# Fitting a nanobody to a flavin reductase surface

Charged groups and exposed backbone are well served by water, so a binder that covers them must offer good partners in return. That was the problem at this site on a flavin reductase family protein from Chloroflexota, where loops and short stretches of strand mixed acidic side chains with a few hydrophobic ones. All structures and changes in binding described here were computed, and none was measured.

Target sequence: MKQGGAMSQVDGQSFKNILACWTAGITVVSVASRGDWQAITVNSFASVSMQPPFIVLNIANRLDIAAYIRREKHFAISILSDQQLELGKRFAGYYDHLRENRFEGLDCETSALGDPIIDESMAWLSCELQQRIDVGENSMILGKVVEGGWTDDKLPLLYHNRQWGVFQSQEDK

Starting nanobody: QVQLVESGGGLVQAGGSLRLSCAASGFTRNNYPMYWYRQAPGKEREWVAAIGPGGSYIEYADSVKGRFTISRDNAKNTVYLQMNSLKPEDTAVYYCYVQGSRKYWGQGTQVTVSA

Backbone model:
Amino acid sequence: MKQGGAMSQVDGQSFKNILACWTAGITVVSVASRGDWQAITVNSFASVSMQPPFIVLNIANRLDIAAYIRREKHFAISILSDQQLELGKRFAGYYDHLRENRFEGLDCETSALGDPIIDESMAWLSCELQQRIDVGENSMILGKVVEGGWTDDKLPLLYHNRQWGVFQSQEDK
Amino acid sequence: QVQLVESGGGLVQAGGSLRLSCAASGFTRNNYPMYWYRQAPGKEREWVAAIGPGGSYIEYADSVKGRFTISRDNAKNTVYLQMNSLKPEDTAVYYCYVQGSRKYWGQGTQVTVSA
Repeated sequence: MKQGGAMSQVDGQSFKNILACWTAGITVVSVASRGDWQAITVNSFASVSMQPPFIVLNIANRLDIAAYIRREKHFAISILSDQQLELGKRFAGYYDHLRENRFEGLDCETSALGDPIIDESMAWLSCELQQRIDVGENSMILGKVVEGGWTDDKLPLLYHNRQWGVFQSQEDK
Repeated sequence: QVQLVESGGGLVQAGGSLRLSCAASGFTRNNYPMYWYRQAPGKEREWVAAIGPGGSYIEYADSVKGRFTISRDNAKNTVYLQMNSLKPEDTAVYYCYVQGSRKYWGQGTQVTVSA
């Protein structure tokens, strides 16, 4: 007979391995505070409600962008295409030479609320902070969508099993 | 080349008013968010006001709320700072600032408020 309680326990490494099985799209979450731009690559983005339009994402509290979101109470989300791998890596912190300005050389539009939007993304959203829930060292960020845009001619940048990837449809063959 | 040119600074007595202008040129986009900063002698540069690309998003530092008004004329690519009820503590060099492909600062305009 299997021990149900022992079989159901999840240590930290097992939890990471389980989460690695989940495929996610890649976003860049961005905010301007007094003309200083902060952004971070996030794969915890999800929709919450259609009416009213809400989304959720998770941000580590130690990151400067978490403080910017708390102060400014608005932010933007750019959903990256498969042509934007280097931008996904840039805002995930892969390039130390950009540490002082991760936006160096990057051309950005701005939302009506003043937040930078990554050019040529598949889609983007501008959000007002609706609610922030502290969960350990992270915050769950509920955003009310107030502006956005999209295009039909791009495919998403994906993350699966600690690897960057592309979407390949299995429809029609 | 990108240029930000401030004007309108000067000497004024406490309680007086000044209007600063910042003309922007050479950007690949019009309608960037634009910011005013100031730096008093011996102090770090501090944020004063912000205006969004359409002009409807506006924020002020607490120390200037109710006294300063930021506005923009996008046809002229110019942002204004109307400064009323000036105090000696407002004495500083005032800079306009834009974040684009890099951080752009104007040369600054001196505002001096005498007691």

Residues are numbered sequentially along each chain, without an antibody numbering scheme. Every replacement was made in the binder, and each variant was built on the running best, initially the starting nanobody.

## The acidic loop and the Trp37 patch

The first variant combined phenylalanine in place of Arg29, histidine in place of Tyr35, glycine in place of Gln99 and tyrosine in place of Ser101. It was predicted to come out far behind the running best. Arg29 had formed salt bridges with the target's Asp107, Glu109 and Asp119, while the other positions had met the target's Arg34, Gly35, Trp37 and Gly105. The variant had no reliable pose, and no single replacement could be blamed.

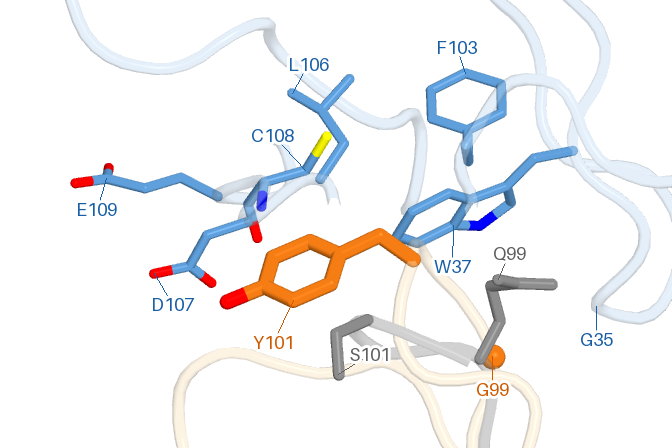
Tyrosine in place of Ser101 and glycine in place of Gln99, laid onto the earlier pose near the target's Gly35, Trp37 and Asp107, with old side chains gray, new ones orange and target residues blue. These views use one predicted model apiece and draw its polar contacts as dashes; the description keeps to bonds found in a majority of the models.

With glutamate in place of Arg29, isoleucine in place of Pro53, lysine in place of Tyr57 and arginine in place of Gly100, predicted binding deteriorated. Glu29 found no lasting contact, plausibly repelled by arginine's former partners. Lys57 still lay against the target's His74 and Leu113 but lost the hydrogen bond to His74. Ile53 rested on the target's Thr110, and Arg100 hydrogen-bonded to Thr110 and the Cys108 backbone, without offsetting the losses.

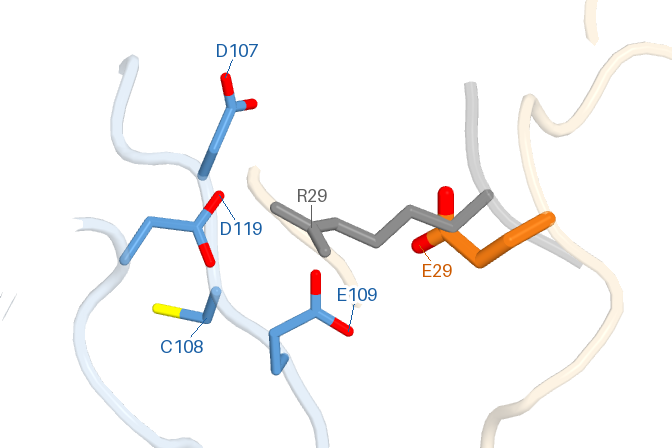
Glutamate in place of Arg29, with the target's Asp107, Cys108, Glu109 and Asp119.

According to the prediction, valine in place of Gln99 made the binder much worse at holding the target. Glutamine, in CDR3, had leaned on the target's Trp37, whereas the valine variant could not be placed with confidence. A short, branched side chain may have lacked the reach this position needed.

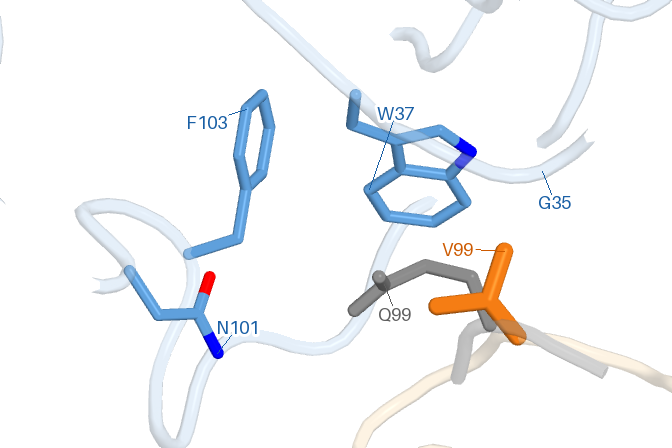
Valine in place of Gln99, with the target's Gly35, Trp37, Asn101 and Phe103.

For tyrosine in place of Arg29, isoleucine in place of Asn31, phenylalanine in place of Tyr32 and glutamate in place of Ser101, predicted affinity fell steeply. Asn31 and Tyr32 had only grazed the target, and no dependable pose emerged. Removing Arg29's salt bridges while adding an acid near an acidic loop may have hurt, though the effects were not separated.

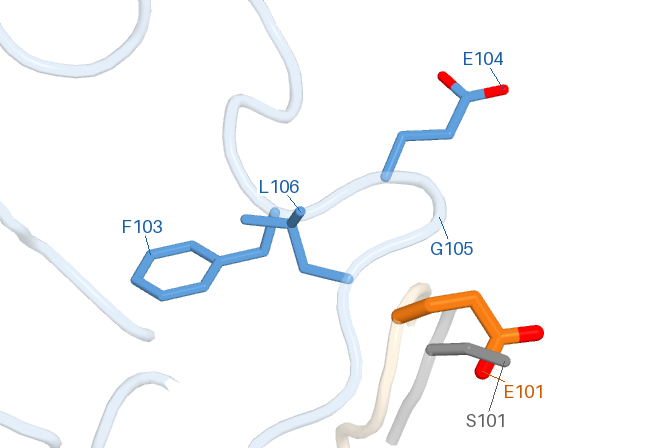
Glutamate in place of Ser101, with the target's Phe103, Glu104, Gly105 and Leu106.

The variant with lysine in place of Arg29 roughly matched the running best in modelled binding. Lysine kept the packing along the target's Asp107, Cys108 and Glu109 and the salt bridges to Glu109 and Asp119, losing the one to Asp107. Either long, positive side chain seemed adequate, and Arg29 stayed.

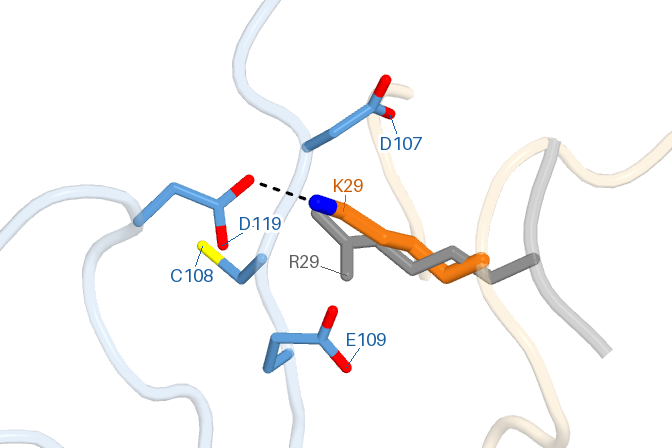
Lysine in place of Arg29, with the target's Asp107, Cys108, Glu109 and Asp119.

## Around the target's Arg34 and Gly35

The sequence containing phenylalanine in place of Gln99 was predicted to bind far more loosely. Glutamine's contact with the target's Trp37 gave way to an uncertain pose. Aromatic rings often pair well, but a rigid, nonpolar ring may have suited this partly polar spot no better than valine.

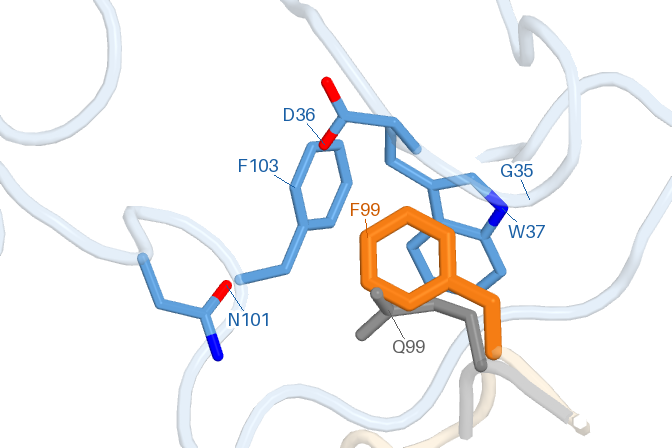
Phenylalanine in place of Gln99, laid onto the earlier pose near the target's Gly35, Asp36, Trp37 and Asn101.

Glycine in place of Tyr35 was expected to land far behind the running best. The tyrosine had lain against the target's Arg34 and Gly35, and without it no convincing pose was found. A glycine on the target leaves backbone exposed for a flat ring to cover, and that fit was probably what went missing.

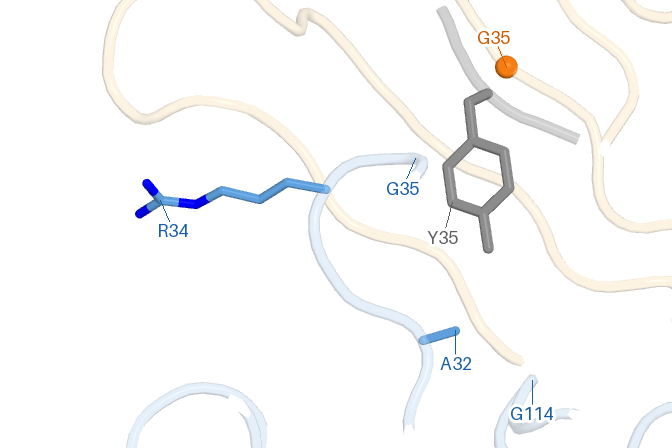
Glycine in place of Tyr35, with the target's Ala32, Arg34, Gly35 and Gly114.

With arginine in place of Gln99, predicted binding improved. Arginine kept the contact with the target's Trp37, added packing on Gly35 and hydrogen-bonded to Asn101. The binder's Ser101 also gained contacts with the target's Asn101 and Leu106, although the binder's Lys103 lost its salt bridge to Asp36. A long, flexible chain with a polar tip apparently supplied what valine and phenylalanine could not. This variant became the running best.

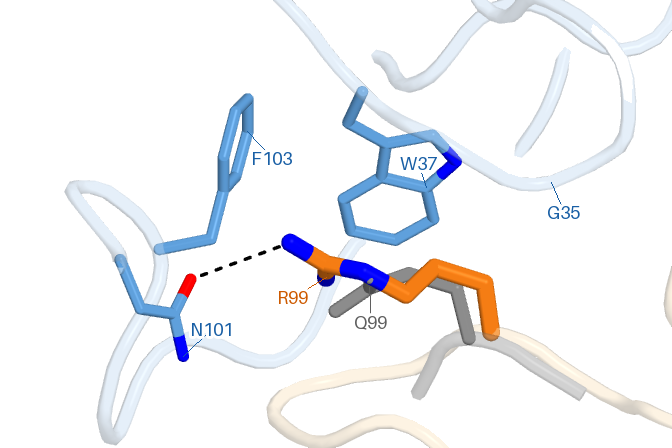
Arginine in place of Gln99, with the target's Gly35, Trp37, Asn101 and Phe103.

Together, serine in place of Arg29, phenylalanine in place of Tyr35, alanine in place of Gly52 and aspartate in place of Ser101 made the modelled binder much worse at holding the target. The changes removed Arg29's charge and the hydroxyl of Tyr35, a residue that by then hydrogen-bonded to the target's Gly35 backbone. They also put an acid where serine had met the target's Gly105 and Leu106. With no trustworthy pose, their separate costs remained unknown.

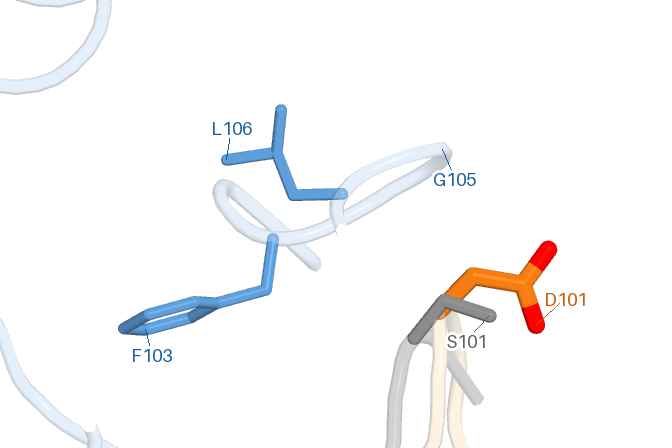
Aspartate in place of Ser101, with the target's Phe103, Gly105 and Leu106.

For arginine in place of Tyr35, computed affinity dropped sharply. Tyrosine's packing and backbone hydrogen bond gave way to an unresolved pose. As with glycine, the ring was gone, and a positive charge beside the target's Arg34 may have added to the cost.

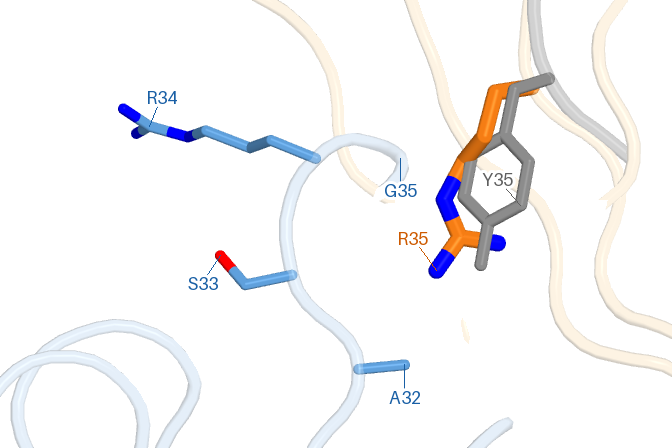
Arginine in place of Tyr35, with the target's Ala32, Ser33, Arg34 and Gly35.

## The CDR2 and CDR3 contacts

The variant with phenylalanine in place of Tyr57 outperformed the running best in predicted binding. It gave up the hydrogen bond to the target's His74, kept the packing on Leu113 and reached Gly114. Elsewhere, the binder's Asn31 gained hydrogen bonds to the target's Glu109 and Thr110, and Ser56 gained one to the Ala112 backbone, while Ser101 left Leu106. The benefit may have come from this resettling more than from the ring itself. Phe57 was carried forward.

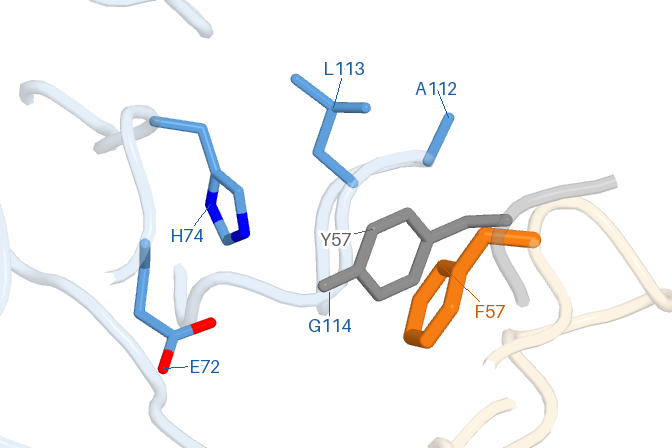
Phenylalanine in place of Tyr57, with the target's His74, Ala112, Leu113 and Gly114.

The sequence containing glutamine in place of Gly100 was predicted to bind about as tightly as before. Both residues merely brushed the target's Trp37, so the added side chain had little to do. It was not kept.

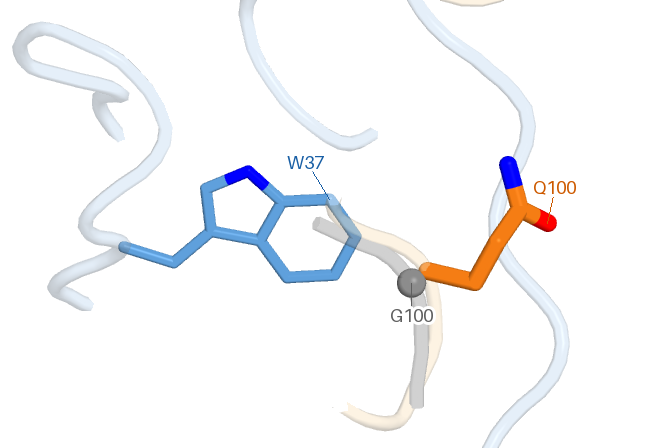
Glutamine in place of Gly100, with the target's Trp37.

## CDR1 and the His74 edge

A variant with lysine in place of Arg29, arginine in place of Asn30, arginine in place of Asn31 and glutamine in place of Gly100 was predicted to come out far ahead of the running best. Lys29 retained the salt bridge to the target's Asp119, though not to Glu109. Position 30, previously without steady contact, made a backbone hydrogen bond with Glu109. Arg31 made backbone hydrogen bonds with the target's Glu109 and Thr110 and a new salt bridge to Glu147. Gln100 now lay against the target's Asp107 and bonded to the Cys108 backbone.

Lys29 and Gln100 had each been neutral alone, which pointed toward the added arginines or a cooperative effect, but neither arginine was tested separately. All four replacements entered the running best.

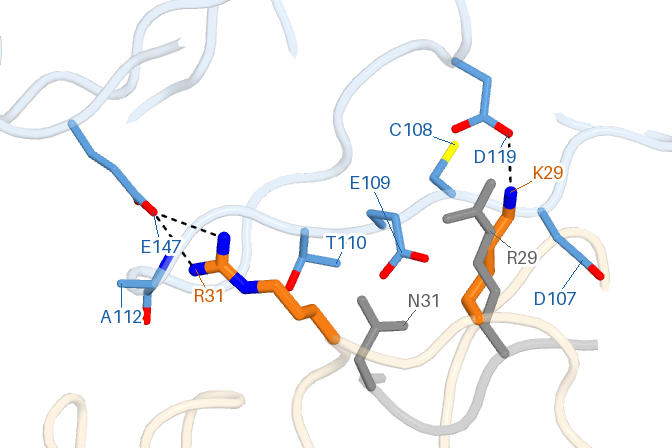
Lysine in place of Arg29 and arginine in place of Asn31, with the target's Asp107, Glu109, Thr110, Asp119 and Glu147.

With arginine back in place of Lys29, predicted binding held steady. Arginine kept the same packing and the salt bridge to the target's Asp119, adding a hydrogen bond to the Asp107 backbone. The two bases again seemed interchangeable, and Lys29 stayed.

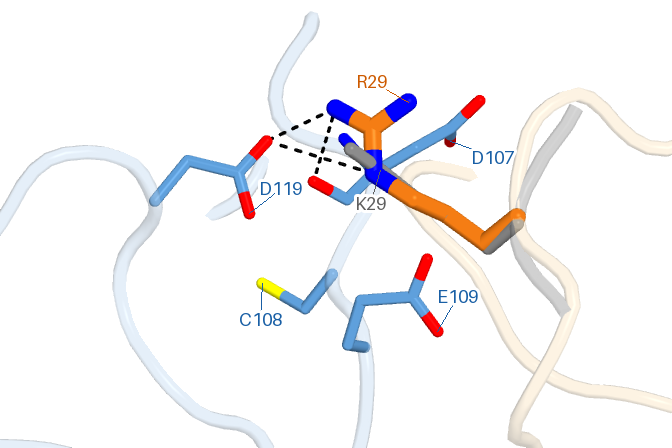
Arginine in place of Lys29, with the target's Asp107, Cys108, Glu109 and Asp119.

Glutamate in place of Lys29 left the binder far worse at holding the target, according to the prediction. Position 29 lost its packing and salt bridge, and the binder's Arg30 and Arg31 lost their backbone hydrogen bonds with the target's Glu109. Charge repulsion had probably dislodged this stretch of CDR1.

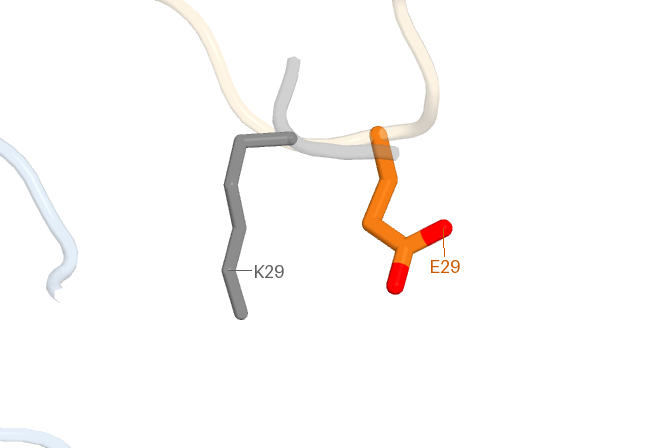
Glutamate in place of Lys29, with the old binder laid onto the new pose and no target residue close enough to draw.

For tyrosine back in place of Phe57, predicted affinity stayed about level. Both rings rested on the target's His74 and Leu113, and tyrosine restored the hydrogen bond to His74. Phenylalanine's earlier advantage did not recur, suggesting that it depended on the surrounding sequence. Phe57 was retained.

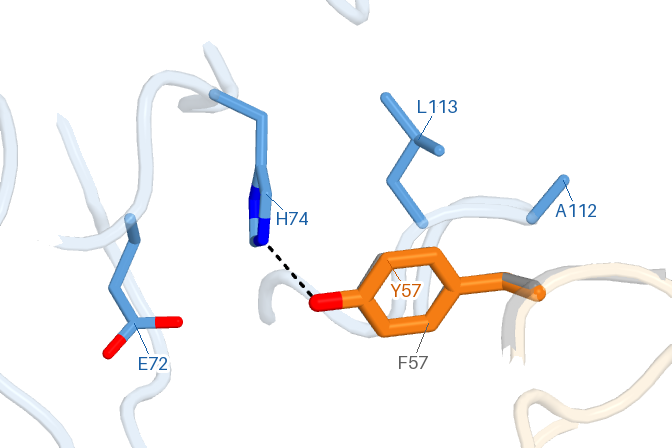
Tyrosine in place of Phe57, with the target's Glu72, His74, Ala112 and Leu113.

## What this target wants

The best design overall differed from the start at Lys29, Arg30, Arg31, Phe57, Arg99 and Gln100. It had a confidently modelled interface and was predicted to bind far better than the starting nanobody.

Final nanobody: QVQLVESGGGLVQAGGSLRLSCAASGFTKRRYPMYWYRQAPGKEREWVAAIGPGGSFIEYADSVKGRFTISRDNAKNTVYLQMNSLKPEDTAVYYCYVRQSRKYWGQGTQVTVSA

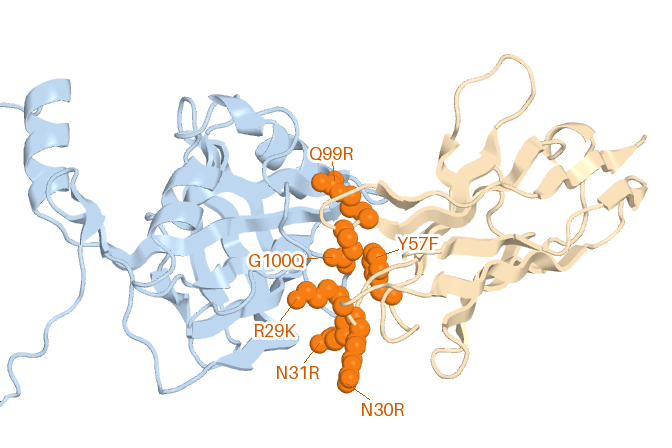
The final complex, with the target pale blue, the binder pale orange and side chains that differ from the start as orange spheres.

The predictions favored a positively charged CDR1 along the target's acidic loop: lysine or arginine at binder position 29, facing Asp119, and, as part of a combined change, arginines at 30 and 31, the latter reaching Glu147. They favored keeping the binder's Tyr35 against the target's Arg34 and Gly35, and accepted either phenylalanine or tyrosine at 57 against His74 and Leu113. At 99 they preferred arginine, which in the final model packed on the target's Trp37, hydrogen-bonded to Asn101 and formed a salt bridge with Asp36.

The predictions argued against glutamate at 29, glycine or arginine at 35, and valine or phenylalanine at 99. Replacing the binder's Ser101 fared badly too, but only in combinations, so keeping that small polar residue remained a precaution. Overall, they favored long, basic side chains near the target's acids and rings over its exposed backbone and hydrophobic spots.